# Antibody Mutations at the Protein L Interface

Target, Protein L from Finegoldia magna: MNIKFAGKEKTPEEPKEEVTIKVNLIFADGKIQTAEFKGTFEEATAEAYRYADLLAKVNGEWTADLEDGGNCMNIKFAGK

Starting antibody Fv, with VH and VL each numbered sequentially: VH: QVQLVQSGAEVKKPGSSVKVSCKASGYTFTNYLISWVRQAPGQGLEYLGYIVAGLDYTNYNEKFKGRVTITADKSTSTAYMELSSLRSEDTAVYYCARGGSLYLLSSGPAVWGQGTMVTVSS VL: DVVMTQSPLSLPVTLGQPASISCRSSQSLPRYSPFNFLNWFQQRPGQSPRRLIYKNSRRDSGVPDRFSGSGSGTDFTLKISRVEAEDVGVYYCMQSTRDPETFGQGTKLEIK

Computed backbone of the complex, before any changes:
């Protein structure tokens, strides 16, 4: 977990480390797809969650577990 | 390069329908959202919905649900927006826009079509 | 729906002076994080919208560095450090993290 609640007026923006988060998308029928999301850790996790929300429209609600210190994410869909 | 080219202007009577086309080129059509946005004269931008052609999925602004239909033809890389039961307040410029890739969805649309003026007059 | 509220709606500015546009969302973006992602668009008269800023502060290719975006939570700001004549137009904030995507009302920037 690395959620930071930055102050609204703390500018200029400081550079942040770019990461790649590997994601396993695990579907209810047992199929697994992989994806990668890039950016700062906050950006990459937010993009992964937004992609999961898109897929949930067809595949049901999702849950996520972070592994490997946050470098890998498993997103599991419940099915519809 | 990446381009979205829309069909030409239309004049319609109230109660009829309009279908605007958006031909995409220069990128992999199935990997990106196509969003539809309209702008009434002198007014702000109003979102209608999007299609993800690669997933055969559409999402609509609830305000327009029941009147708007968004489709895509993968073989021609063309998206369509149809608005039915037209009223004078539907007079607007209608834009298609390419949203983020499936892995960059929080990025708003970078590439916009030229717009299609739809005039609804009695 | 997420309501995006811009202020001011009209912004007369003297050439060479700074300009600042505020945008506030009715709820946090993105949905699962305190960090929010916001887009800024410029629409010159008679033209299609042009994206300036995405992900709060990332400038699009070809956007001058006098444009900067900042903010988090529900409060976001677009700044122009030194307004030029070509900056005349309407500026929109937009959130693209929650369906449906929503725009602010627009801020008309004029040279006074």

Every structure and binding outcome here is computed rather than measured.

## VL CDR1 and VH CDR2

Q: VL Tyr32 rests against target Tyr49 and Trp62, while VL Pro34 has no steady contact. What's the verdict on VL Y32S with P34H?

A: Indifferent: no real predicted change, so the starting design remains the current lead. Neither new residue holds a contact, suggesting that the tyrosine's packing is dispensable.

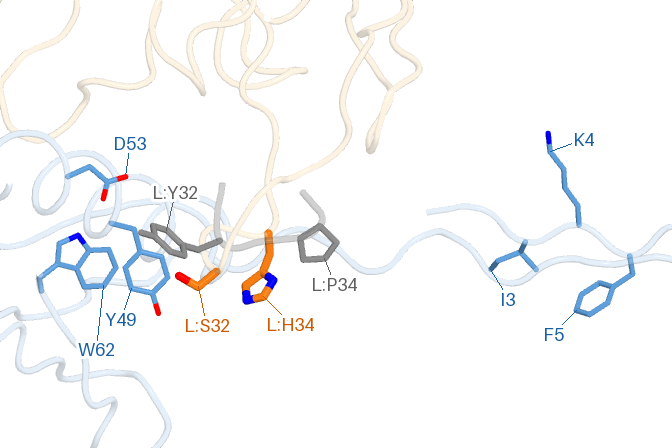
VL Y32S and P34H near target Tyr49 and Trp62, with old side chains gray, new ones orange and target residues blue. Only one of the repeated predictions is pictured each time, with dashes for its possible hydrogen bonds; some don't hold up in repeat predictions, and the text doesn't count them.

Q: VH Asn59 grazes target Lys57. Is VH N59R a good idea or a bad one?

A: A bad one; predicted binding drops. No reliable pose emerges, but arginine may repel the similarly charged lysine.

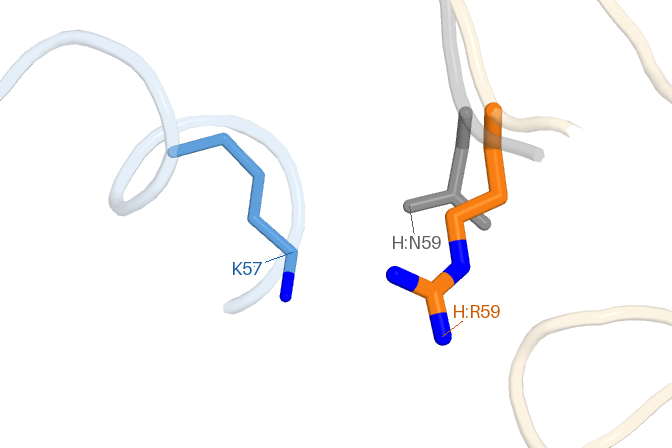
VH N59R beside target Lys57.

## The CDR3 loops and VL CDR1 and CDR2

Q: VH Leu105 packs against target Arg50, Tyr51 and Leu54, and makes a backbone hydrogen bond to target Glu47. How does VH L105G compare with the current lead?

A: It is predicted to bind more weakly. Its pose is uncertain, but glycine probably gives up the packing and loosens the loop.

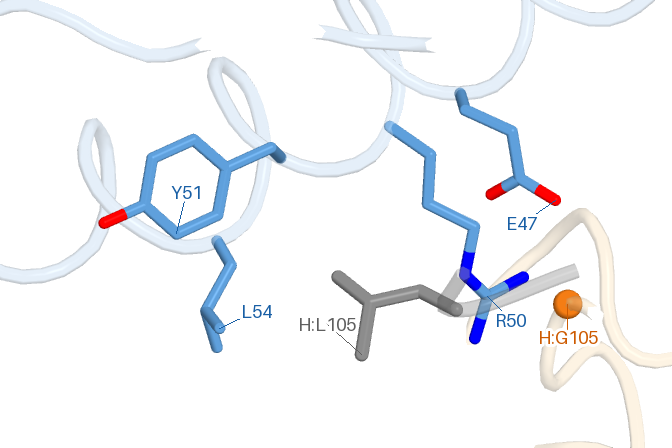
VH L105G overlaid on the earlier pose, with target Glu47, Arg50, Tyr51 and Leu54.

Q: VH Ser106 hydrogen-bonds to target Glu47 through backbone and side chain, and VL Tyr32 meets target Tyr49 and Trp62. Is VH S106N with VL Y32L a gain or a loss?

A: Seemingly a loss, as modelled. The candidate has no dependable pose, and neither mutation can be blamed alone.

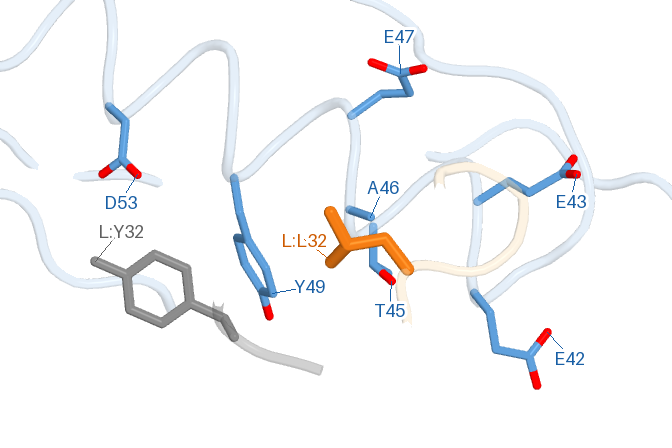
VL Y32L overlaid on the earlier pose, near target Ala46, Tyr49 and Asp53.

Q: VL Arg58 forms salt bridges with target Glu18 and Glu43. Is VL R58I an upgrade?

A: No, more of a predicted sidegrade. Both bridges vanish, as does one between VL Lys55 and target Glu47. Perhaps water competes for these charges, leaving the pairs little net value.

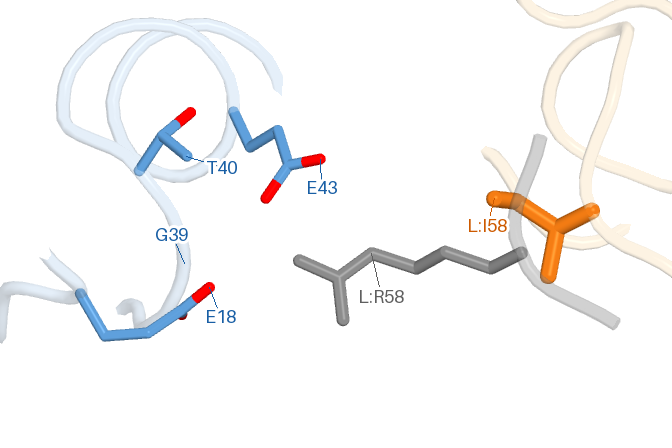
VL R58I near target Glu18 and Glu43.

Q: VH Tyr103 lies against target Ala35, Phe37 and Tyr51. What is expected of VH Y103T?

A: Likely improved binding, and this candidate becomes the current lead. Threonine keeps only the contact with target Phe37. A smaller side chain may fit more easily, though the contacts alone don't explain the gain.

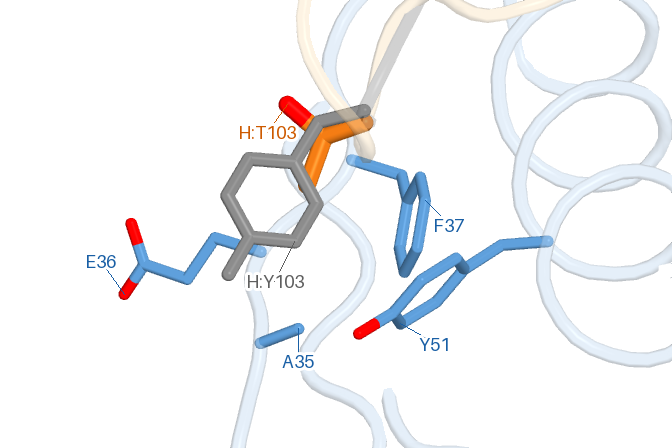
VH Y103T with target Ala35, Phe37 and Tyr51.

Q: VH Leu104 only brushes target Glu47. What's the verdict on VH L104R?

A: Indifferent: predicted binding holds, and leucine stays. Arginine also just brushes the glutamate, forming no salt bridge, so its charge apparently goes unused.

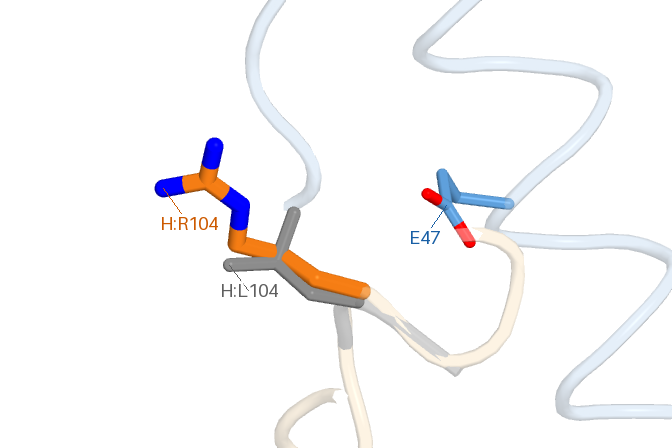
VH L104R beside target Glu47.

Q: In the current lead, VL Asp99 forms a salt bridge with target Arg50. Is VL D99V a good idea?

A: A bad idea; computed affinity falls. The pose is unresolved, but valine presumably deprives the arginine of a useful acidic partner.

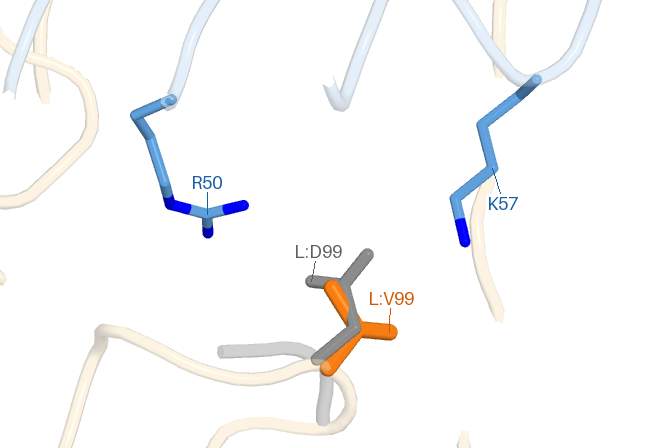
VL D99V with target Arg50 and Lys57.

## Around target Leu54 and Trp62

Q: VH Tyr57 leans on target Leu54 and Lys57. How does VH Y57I compare with the current lead?

A: It is predicted to bind far more tightly and is carried forward. Isoleucine keeps both contacts and adds target Leu55 and Val58, while VH Asn59 gains a hydrogen bond to target Lys57. The branched side chain probably fits this hydrophobic helix face better than a flat ring.

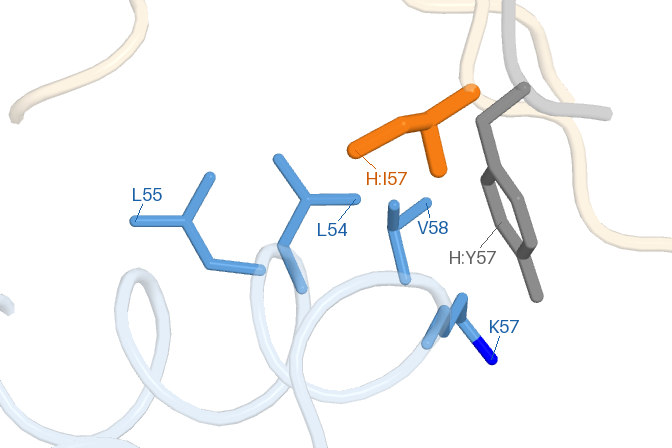
VH Y57I with target Leu54, Leu55, Lys57 and Val58.

Q: VH Ile57 now covers that patch, and VL Tyr32 touches target Tyr49 and Trp62. Is VH I57Y with VL Y32F a gain or a loss?

A: A large predicted loss. Phenylalanine keeps its predecessor's contacts and adds target Met1, but VH Tyr57 misses target Leu55 and Val58, and VH Asn59 loses its hydrogen bond. Given the previous candidate, the reversal is the likely cause.

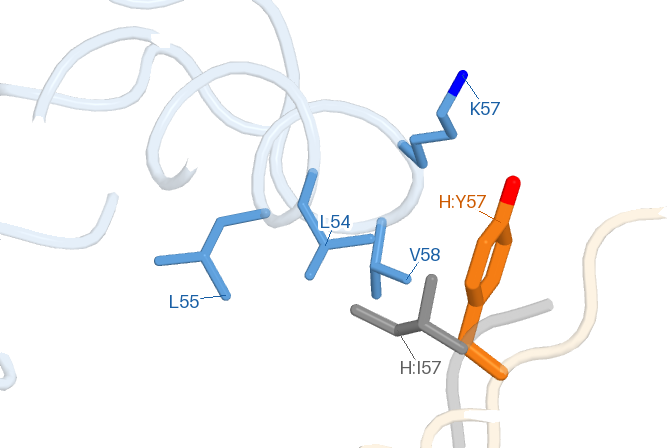
VH I57Y with target Leu54, Leu55, Lys57 and Val58.

Q: VL Tyr32 still sits against target Tyr49 and Trp62. Is VL Y32W an upgrade?

A: No, a computed sidegrade, and it is not kept. Tryptophan touches target Ala46, Tyr49 and Arg50 and hydrogen-bonds to target Asp53, but leaves target Trp62. Extra contacts here seem to add little.

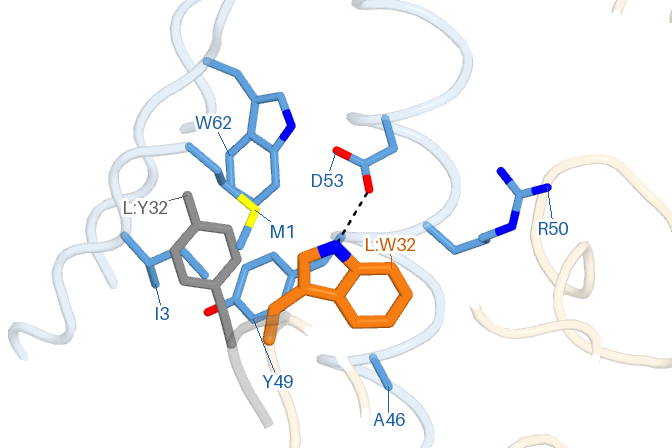
VL Y32W, with the old binder overlaid on the new pose, near target Tyr49, Asp53 and Trp62.

Q: VH Ile57 covers the patch around target Leu54, and VL Arg58 pairs with target Glu18 and Glu43. What is expected of VH I57P with VL R58Y?

A: Likely impaired binding. Neither new residue keeps a contact, and the modelled pose shifts. Since VL Arg58 was replaceable earlier, proline is the stronger suspect, though it is not tested alone.

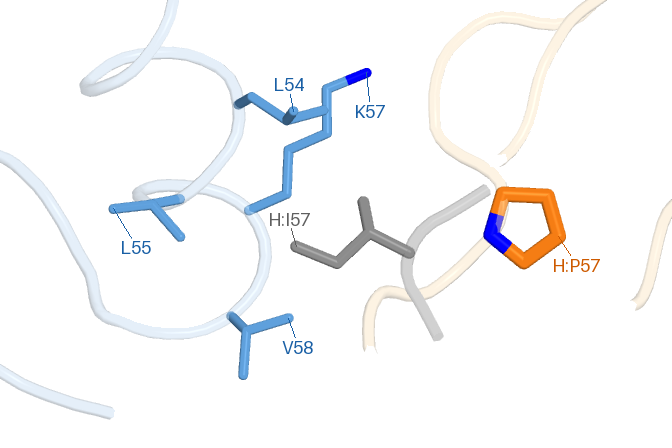
VH I57P near target Leu54 and Val58.

## Along the helix around target Arg50

Q: VH Tyr50 contacts target Leu54, and VL Arg31 forms a salt bridge with target Asp53. What's the verdict on VH Y50Q with VL R31H?

A: Unfavorable: weaker predicted binding. Glutamine merely skims target Arg50, and histidine hardly reaches target Asp53. The lost packing, the lost bridge or both could be responsible.

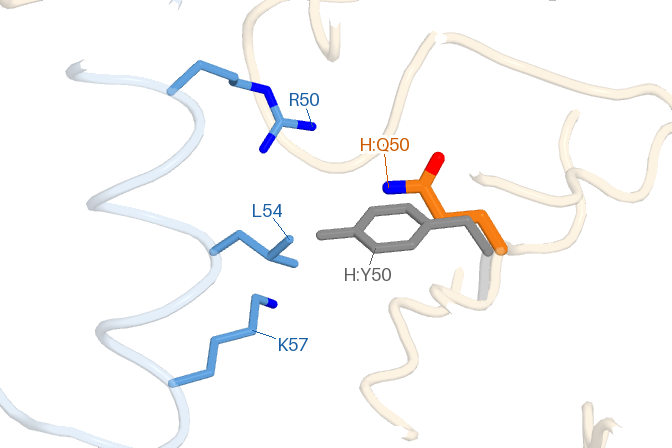
VH Y50Q with target Arg50, Leu54 and Lys57.

Q: VH Ser106 hydrogen-bonds to target Glu47, and VL Tyr32 meets target Tyr49 and Trp62. Is VH S106L with VL Y32F a good idea?

A: A good idea; predicted affinity rises, and both mutations join the current lead. Leucine keeps the backbone bond and nestles against target Ala46, Glu47 and Arg50, while phenylalanine moves to target Phe5. The added helix packing plausibly helps, but neither mutation is isolated.

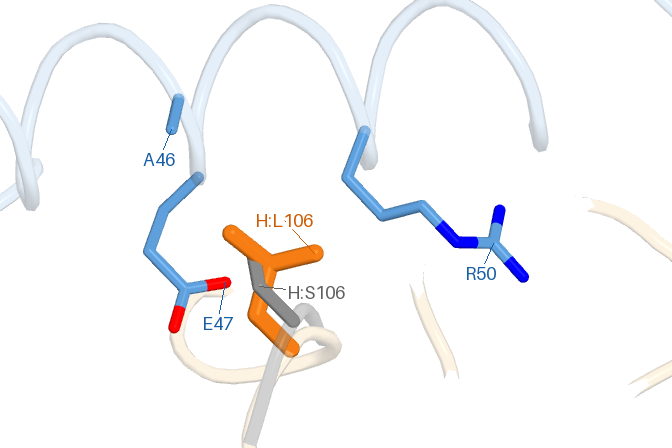
VH S106L with target Ala46, Glu47 and Arg50.

Q: VH Tyr50 rests on target Leu54. How does VH Y50F compare with the current lead?

A: It is predicted to bind more weakly. The ring still meets target Leu54, but VH Val52 no longer does. The hydroxyl may help position the loop, although no contact shows how.

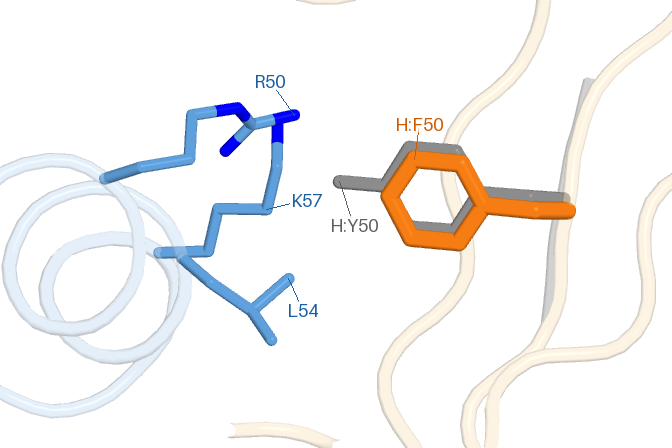
VH Y50F with target Arg50, Leu54 and Lys57.

Q: VH Asn59 touches and hydrogen-bonds to target Lys57. Is VH N59E a gain or a loss?

A: Seemingly neither; the prediction is a wash, and asparagine stays. Glutamate trades the hydrogen bond for a salt bridge, apparently of similar worth.

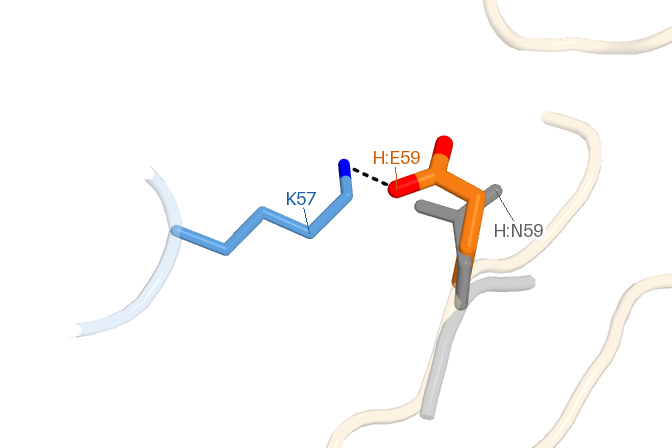
VH N59E beside target Lys57.

Q: VH Tyr50 remains against target Leu54. Is VH Y50R an upgrade?

A: No, a large predicted downgrade. The new positive charge sits close to target Arg50, which loses its salt bridge with VL Glu101, and VH Asn59 loses its hydrogen bond. Repulsion probably compounds the loss of tyrosine.

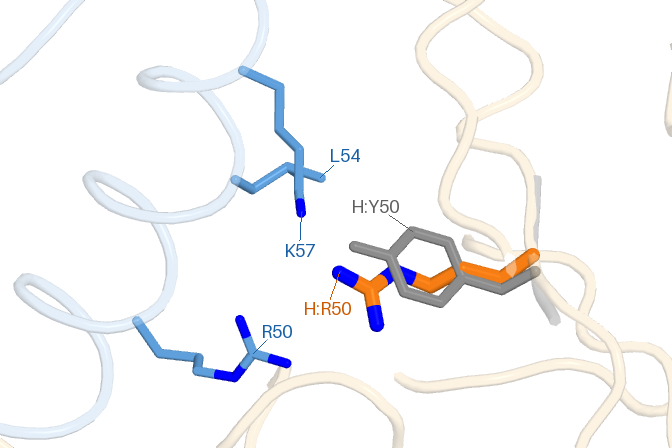
VH Y50R with target Arg50, Leu54 and Lys57.

Q: VL Phe37 presses against target Glu43 and Ala46. What is expected of VL F37R?

A: Severely impaired binding, by prediction. Arginine scarcely reaches target Glu42 and Glu43, and VL Lys55 stops packing against target Glu47. Despite the nearby acids, this spot seems to need nonpolar packing.

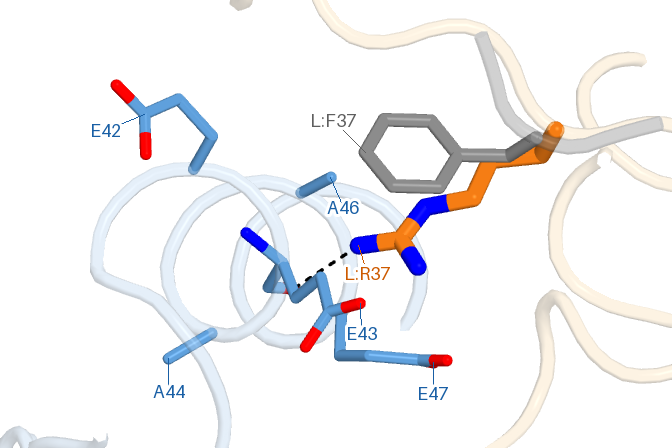
VL F37R near target Glu42, Glu43 and Ala46.

## The whole interface

The best design carries VH Y57I, Y103T and S106L with VL Y32F, and is predicted to bind far better than the start.

Its sequence: VH: QVQLVQSGAEVKKPGSSVKVSCKASGYTFTNYLISWVRQAPGQGLEYLGYIVAGLDITNYNEKFKGRVTITADKSTSTAYMELSSLRSEDTAVYYCARGGSLTLLLSGPAVWGQGTMVTVSS VL: DVVMTQSPLSLPVTLGQPASISCRSSQSLPRFSPFNFLNWFQQRPGQSPRRLIYKNSRRDSGVPDRFSGSGSGTDFTLKISRVEAEDVGVYYCMQSTRDPETFGQGTKLEIK

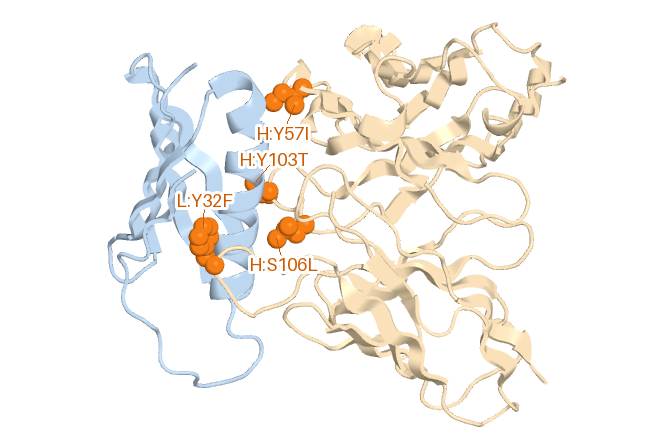
The final complex, with the target pale blue, the binder pale orange and side chains that differ from the start as orange spheres.

The predictions favor nonpolar packing along the target helix: VH Tyr50, with its hydroxyl, and branched VH Ile57 around target Leu54; VH Leu105 and probably Leu106 beside target Arg50; and VL Phe37 against target Ala46. Small VH Thr103 is preferred over tyrosine beside target Phe37.

They also favor acidic partners for target Arg50, supplied by VL Asp99 and Glu101, and asparagine or glutamate at VH position 59 facing target Lys57. VL positions 32 and 58 appear more tolerant. The changes they warn against are arginine at VH position 50 or 59 or VL position 37, glycine at VH position 105, and tyrosine or probably proline at VH position 57.